The target is a DUF1566 domain-containing protein from Campylobacter. The site is made mostly of loops, with contributions from a helix and a strand, and the binder is an antibody Fv.

Target sequence: MKKFIFLAAFCALLNAAEITPQCQRDDAKEVVVCSDKKLGNLMWQDGAKIAEATFEQAKDYCENLNFAGYAGWRLPSKAEILSIADKSRYEPAIKREFKYIAGVGASYWSGDKFEGDKNRAWIVVFKRGGDNWSELDKQNFVRCARDHQ

Starting design: VH: DVQLQESGPSLVKPSQTLSLTCSVTGDSITSGLWSWIRKFPGNRLEYMGFVDYSGKAYYNPSLKSRISITRDTSKNQYYLDLNSVTTEDTATYYCANDYDGYWGQGTLVTVSA VL: DIVLTQSPATLSVTPGNSVSLSCRASQSISFLLHWYQQKSHESPRLLIKYTSGLVSGIPSRFSGSGSGTDFTLSINSVETEDFGMYFCQQVLDDIDTFGGGTKLEIK

Predicted starting complex, target first:
Amino acid sequence: MKKFIFLAAFCALLNAAEITPQCQRDDAKEVVVCSDKKLGNLMWQDGAKIAEATFEQAKDYCENLNFAGYAGWRLPSKAEILSIADKSRYEPAIKREFKYIAGVGASYWSGDKFEGDKNRAWIVVFKRGGDNWSELDKQNFVRCARDHQ
Amino acid sequence: DVQLQESGPSLVKPSQTLSLTCSVTGDSITSGLWSWIRKFPGNRLEYMGFVDYSGKAYYNPSLKSRISITRDTSKNQYYLDLNSVTTEDTATYYCANDYDGYWGQGTLVTVSA
Amino acid sequence: DIVLTQSPATLSVTPGNSVSLSCRASQSISFLLHWYQQKSHESPRLLIKYTSGLVSGIPSRFSGSGSGTDFTLSINSVETEDFGMYFCQQVLDDIDTFGGGTKLEIK
Repeated sequence: MKKFIFLAAFCALLNAAEITPQCQRDDAKEVVVCSDKKLGNLMWQDGAKIAEATFEQAKDYCENLNFAGYAGWRLPSKAEILSIADKSRYEPAIKREFKYIAGVGASYWSGDKFEGDKNRAWIVVFKRGGDNWSELDKQNFVRCARDHQ
Repeated sequence: DVQLQESGPSLVKPSQTLSLTCSVTGDSITSGLWSWIRKFPGNRLEYMGFVDYSGKAYYNPSLKSRISITRDTSKNQYYLDLNSVTTEDTATYYCANDYDGYWGQGTLVTVSA
Repeated sequence: DIVLTQSPATLSVTPGNSVSLSCRASQSISFLLHWYQQKSHESPRLLIKYTSGLVSGIPSRFSGSGSGTDFTLSINSVETEDFGMYFCQQVLDDIDTFGGGTKLEIK
């Protein structure tokens, strides 16, 4: 086994993996597939029309969604929706593979309720890609996700 | 605030192309969704289609062979072309911003010989 | 095609009384319904987004409710400026559809 060739091949493999986009958009299906070391592969809804909903409406919307020929959609966890934020960008701070955002300061639901208050759940605001809280009866935007492969 | 204004002919002959312009001020048409909607005599509303921030257009299937929605970002305008019109295309035509629900004042277009 | 049926076609009311306007969808649209008001010689005005979201600047006497196929616009204590046409709009599909409207008129 050639140590120099192995090291060069290993470095090239690592560099190629780090250079390749973590997200890819399928324009025909209007979805984005993102890979994350901790979260795995997720498919994201990225259609032109973006719904606003209360927390329970958003949860039911995603769970009953048939989109791009797929079922099994859900609200993303807080960690999952934060993973599509891009803090190197500003207004909007979302990964460039996403075509649609409901507005610069738009707030998006996660499926994670706030531990200290049952009337609140986590949101993400893509102005700067940060998290916040919202009351369950407020309307926030919905971006459904599903496990992919 | 966002303002939309329709402009174009008020009278079009059958078989011709109806061409309208929507002029937008107060926001860029590269932000949001920009639609054409018409109201027939008798108060029936029909969503004709929209253009998204990237310039991709989406059309009502009932009009798909006849409709074109385009834009000019340098003028902050978007356009409706409706080919092969008949008297049944007589309506008030509105341009609108879908996200914020702002509509233009509307322009009546009559199709008659 | 998703058909929206509004009822009644005309609703006569004395100012100060409350009314409810109905919009029914031919299939489930979840909560994806908007309400518009259109007065004579004016453009449509968005009142309610996504079933129940009151638009900024719209008086709190307007409210929306429902889900699935049955939706209601409620006006508590109707005022004289509220008379006109009311339309529902489904936004489930990329291409929307509208109800036939309810005319709210003075009794």

Binder residues carry H: or L: for the heavy or light chain, and target residues have no prefix. Numbering runs sequentially along each chain, without an antibody scheme. Structures and binding outcomes alike are computer predictions, not measurements.

At the start, the heavy chain covers A48, K49, K99 and Y100 and reaches E30. The light chain follows the loop from K49 to A53 and meets Q139 and the helix residues Q57 and Y61. Each step mutates the template, meaning the best design so far.

What happens with L:D96Q, which puts a neutral amide in place of a CDR-L3 aspartate that forms a salt bridge with K49? The design ranks far lower, and the template stays. No reliable pose emerges, so the glutamine's contacts are unknown, but the likely cost is the loss of a negative charge beside the lysine.

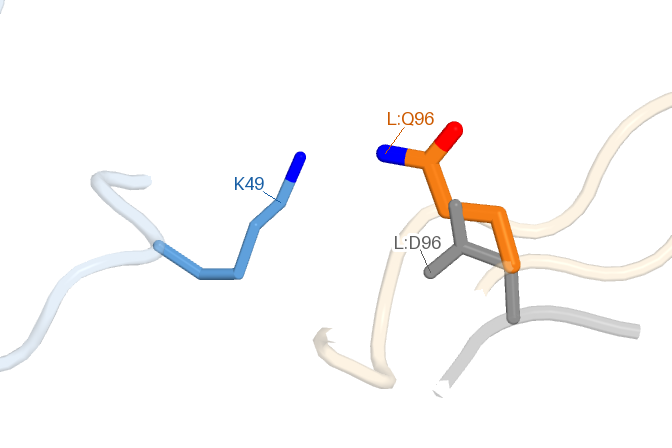
L:D96Q beside K49, with the old side chain in gray, the new one in orange and the target in blue. Dashes in these pictures mark polar contacts in a single prediction; the discussion ignores those that don't recur across predictions.

What does L:Y50F do in CDR-L2, where the tyrosine lies against A51 and E52, hydrogen-bonds to the I50 backbone and bonds to Q139 through its own backbone? It is expected to help, and becomes the template. Phenylalanine keeps all of this except the I50 bond, while elsewhere H:Y58 loses its packing on A48. The ring seems to be the useful part, and the hydroxyl's bond may not repay the cost of shedding water.

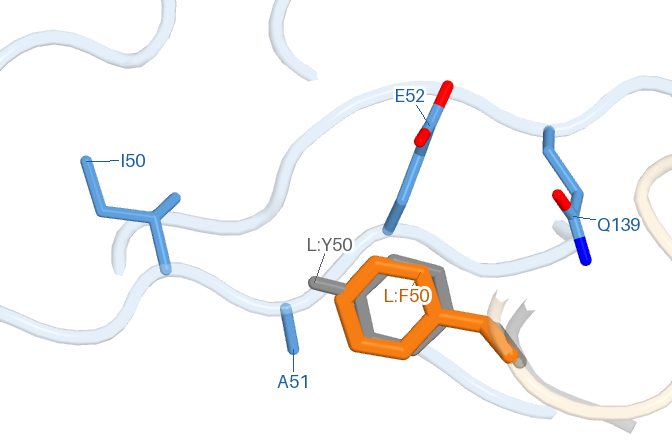
L:Y50F with I50, A51, E52 and Q139.

How does H:Y53D+L:F31L+L:L32R fare? H:Y53 rests on K99 and Y100 and bonds to the K99 backbone, L:F31 sits against A51, A53, Q57 and Y61, and L:L32 grazes A51 and Y61. The calculation strongly disfavors the combination, which is dropped. It has no dependable pose. New charges at packing positions could be responsible, but no single mutation can be blamed.

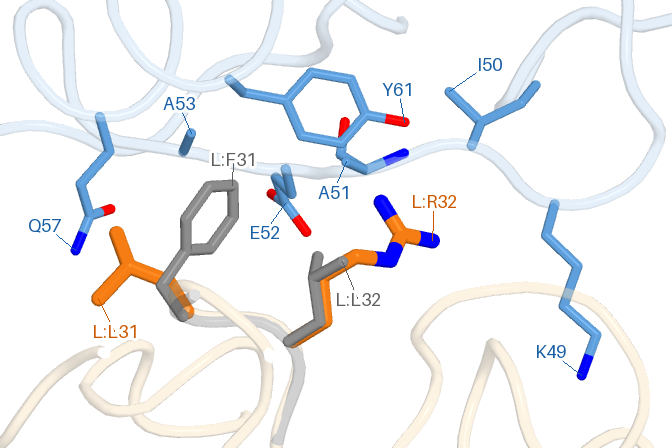
L:F31L and L:L32R, laid onto the earlier design's pose, near A51, A53, Q57 and Y61.

What comes of larger side chains in H:Y99W+L:F31W+L:S52H? H:Y99 bonds to the A48 backbone and leans on I50, L:F31 spans A51, A53, Q57 and Y61, and L:S52 just reaches Q139. This design ranks far lower and is discarded. Crowding is plausible, although without a trustworthy pose the cause stays open.

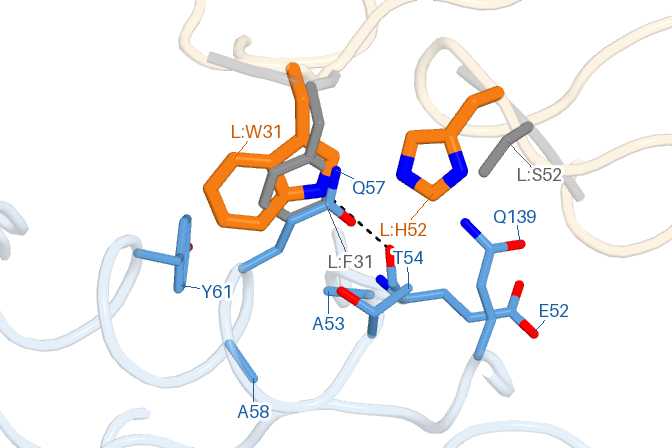
L:F31W and L:S52H near A53, Q57, Y61 and Q139.

What about H:Y99I alone, removing the CDR-H3 tyrosine that touches I50 and bonds to the A48 backbone? The ranking is about the same, so the template keeps tyrosine. Isoleucine makes no lasting contact with the target, which suggests that the tyrosine's contacts add little overall.

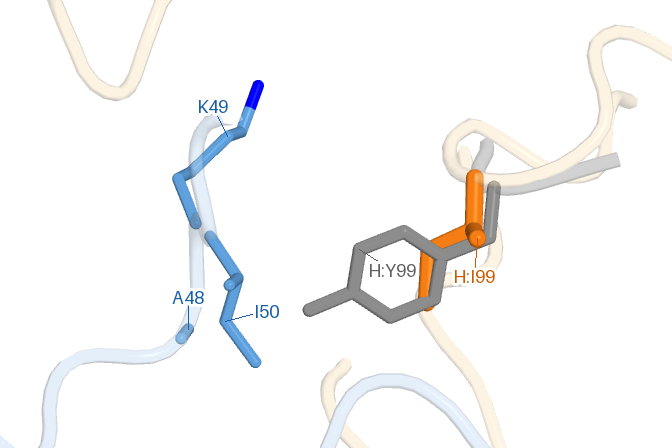
H:Y99I beside A48, K49 and I50.

How does H:Y53Q play out in CDR-H2, where the ring lies on K99 and Y100 and the residue bonds to the K99 backbone? It ranks higher and is carried forward. Glutamine still rests on Y100 and now hydrogen-bonds to the I101 backbone. Neighboring H:S54 gains packing and a hydrogen bond with K99, and H:Y99 reaches A102. A slimmer, flexible side chain may let the loop settle more closely.

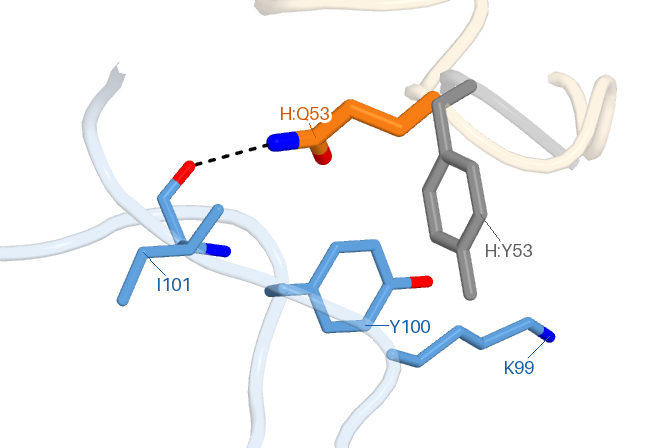
H:Y53Q with K99, Y100 and I101.

What if L:F50R puts a positive charge near E52, replacing the residue that covers A51 and E52 and bonds through its backbone to Q139? This is expected to hurt greatly, and phenylalanine stays. Arginine touches E52 and hydrogen-bonds to its backbone and to Q139, but forms no salt bridge and leaves A51. H:S54 also loses K99, and L:D94 comes near the like-charged E30. This surface seems to suit a flat nonpolar ring better than a long charged chain.

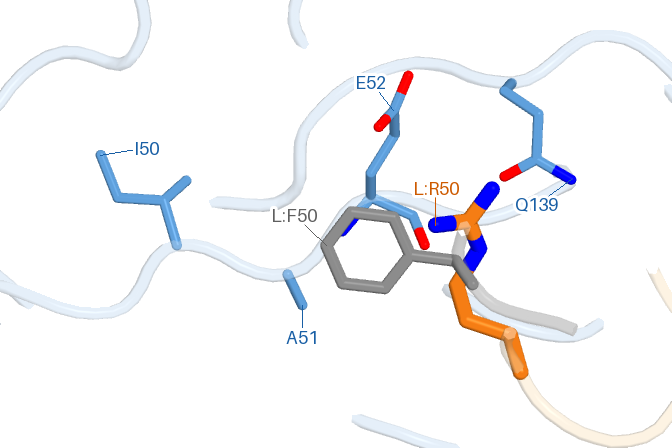
L:F50R with I50, A51, E52 and Q139.

Where does H:S54I+H:Y99W+L:D93G land? H:S54 touches and hydrogen-bonds to K99, H:Y99 bonds to the A48 backbone and meets I50 and A102, and L:D93 only brushes K49. The calculation favors the set, which becomes the template.

Now H:I54 lies against K99 and Y100, H:W99 keeps only A102, and the L:G93 backbone bonds to K49. Elsewhere H:D52 meets A48 and H:K56 gains a salt bridge with E30, while H:D98 loses its bridge with K49. Added nonpolar packing and a more flexible CDR-L3 may both contribute, but the step cannot separate them. H:Y99W also appeared in a disfavored set, so a group's result is no verdict on each member.

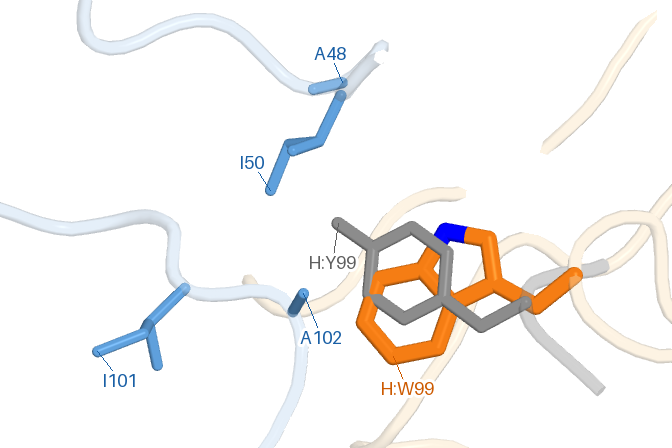
H:Y99W with A48, I50, I101 and A102.

What does L:F31R do to CDR-L1, whose phenylalanine rests on A53, Q57 and Y61? The design ranks far lower and is set aside. No convincing pose is found, but a charged group is probably costly to bury against this patch.

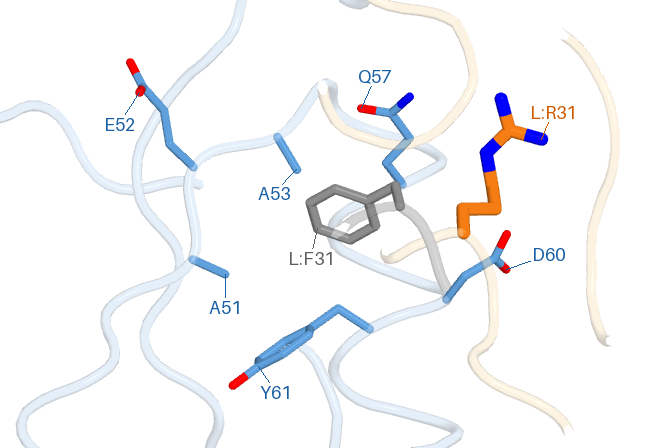
L:F31R near A53, Q57, D60 and Y61.

How do the conservative swaps L:F31W+L:F50Y+L:V91I compare with the template? L:F31 contacts A53, Q57 and Y61, L:F50 contacts A51, E52 and Q139, and L:V91 skims K49. Together they are strongly disfavored by the calculation, and none is kept. Tryptophan retains its packing and bonds to the E52 backbone, and the L:I91 backbone bonds to K49. However, L:Y50 holds only E52, H:L33 and L:D94 lose contacts with K49, and H:F50 leaves A48. The extra bulk may lever the binder off this loop.

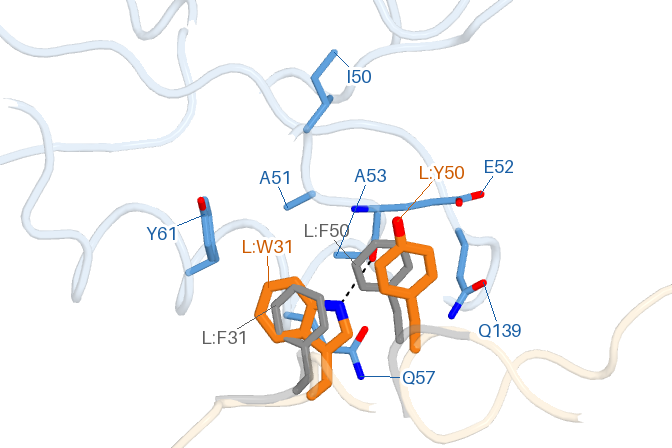
L:F31W and L:F50Y with A51, E52, A53, Q57, Y61 and Q139.

What follows from L:D94T, at a residue whose backbone bonds to K49? The calculation is essentially indifferent, and the template stands. Threonine only grazes K49, but the L:V91 backbone picks up a bond to that lysine and L:F31 gains A51, perhaps offsetting the loss.

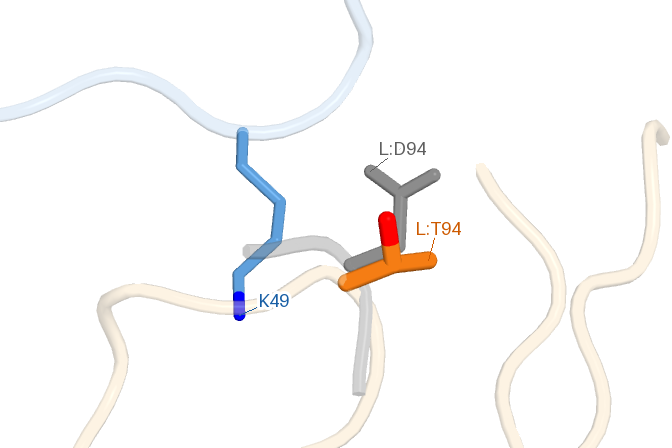
L:D94T beside K49.

What is the effect of L:S52N, lengthening a serine that scarcely reaches Q57 and Q139? The design ranks about level, so serine stays. Asparagine does hydrogen-bond to Q139, but such a bond may merely replace one to water.

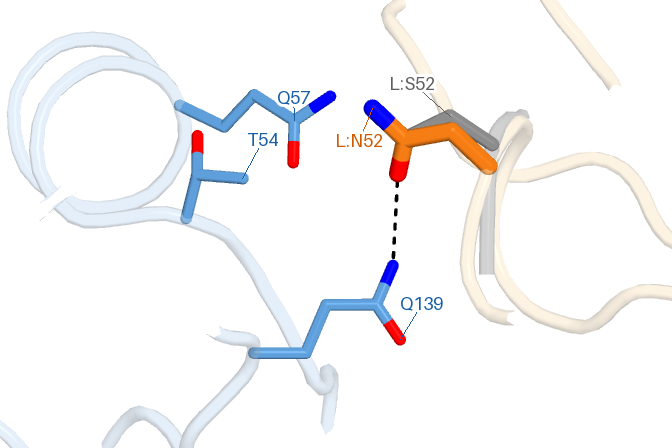
L:S52N with T54, Q57 and Q139.

And L:F31V, which shrinks the side chain lying on A53, Q57 and Y61? It is expected to make little difference and is not adopted. Valine keeps only the Q57 contact. Set beside the arginine result, this suggests that nonpolar character matters more here than a full ring.

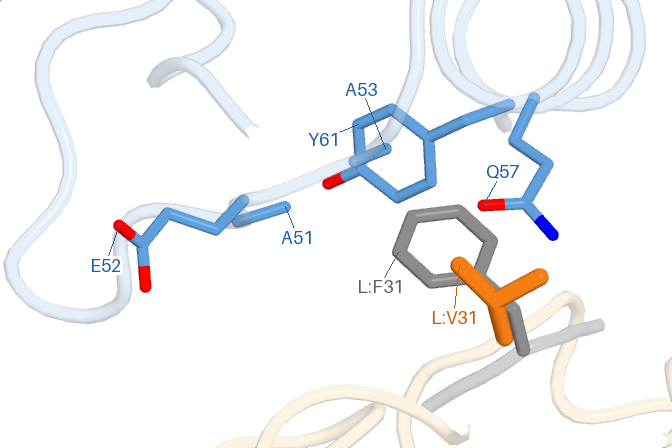
L:F31V near A53, Q57 and Y61.

How does L:D96E fare, lengthening the acid that pairs with K49? The ranking hardly moves, and the template is unchanged. Glutamate preserves the salt bridge, although the L:D94 backbone loses its bond to K49. Since the similarly sized glutamine ranked far lower on an earlier template, charge appears to matter more than length.

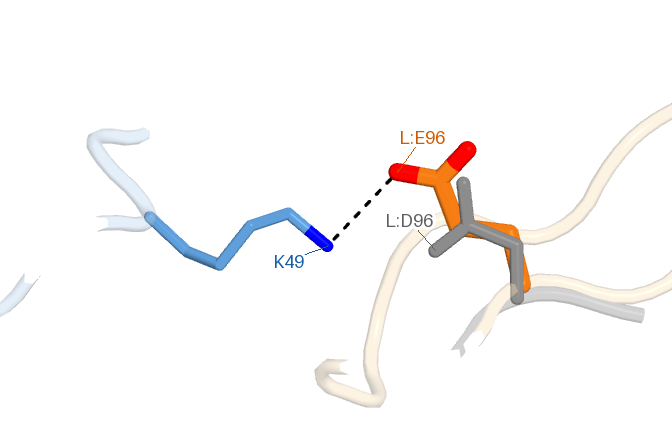
L:D96E beside K49.

What results from H:D52I+H:Y58S+L:S52H? H:D52 touches A48 and Y100 and hydrogen-bonds to Y100, while sitting near the like-charged E30. H:Y58 bonds to E30 and rests on A48, and L:S52 brushes Q57 and Q139. The set is expected to hurt greatly and is dropped. L:H52 bonds to Q57, but H:I52 keeps only A48 and H:S58 has no stable contact. H:F50 also loses A48, and H:Q53 its bond to I101. These CDR-H2 losses probably outweigh any relief of repulsion, though each mutation's share is unknown.

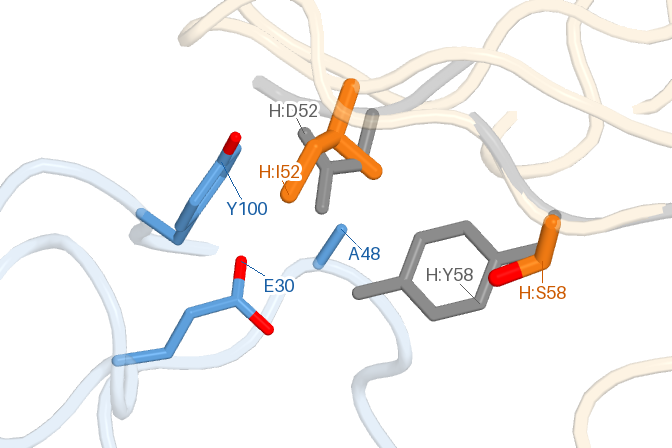
H:D52I and H:Y58S with E30, A48 and Y100, the old binder laid onto the new pose.

The best design overall carries H:Y53Q+H:S54I+H:Y99W+L:Y50F+L:D93G. It ranks far higher than the start, and its interface is predicted with confidence.

Final design: VH: DVQLQESGPSLVKPSQTLSLTCSVTGDSITSGLWSWIRKFPGNRLEYMGFVDQIGKAYYNPSLKSRISITRDTSKNQYYLDLNSVTTEDTATYYCANDWDGYWGQGTLVTVSA VL: DIVLTQSPATLSVTPGNSVSLSCRASQSISFLLHWYQQKSHESPRLLIKFTSGLVSGIPSRFSGSGSGTDFTLSINSVETEDFGMYFCQQVLGDIDTFGGGTKLEIK

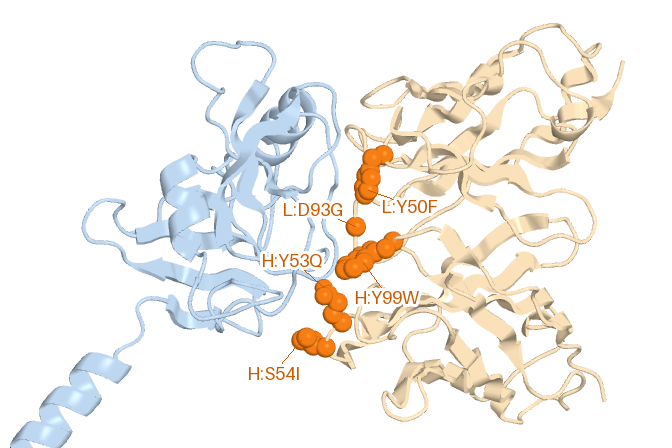
The final complex, with the target in pale blue, the binder in pale orange and the side chains that differ from the start as orange spheres.

The predictions favor a binder that surrounds K49, with an acid of either length at L:96, backbone hydrogen bonds from CDR-L3, and H:L33 and H:F50 packed against both K49 and A48. They favor phenylalanine at L:50 over A51 and E52, and a nonpolar residue at L:31, where valine does about as well as phenylalanine. In CDR-H2 they prefer glutamine to tyrosine at H:53. The best design also pairs H:D52 and H:I54 with Y100, and H:K56 and H:Y58 with E30, though none of these was tested alone. H:99, L:52 and L:94 each tolerate a substitution without predicted gain.

The changes to avoid, by the same predictions, are neutralizing L:96, placing arginine at L:31 or L:50, enlarging several light-chain contact residues at once, and stripping the hydrogen-bonding side chains of H:D52 and H:Y58 together.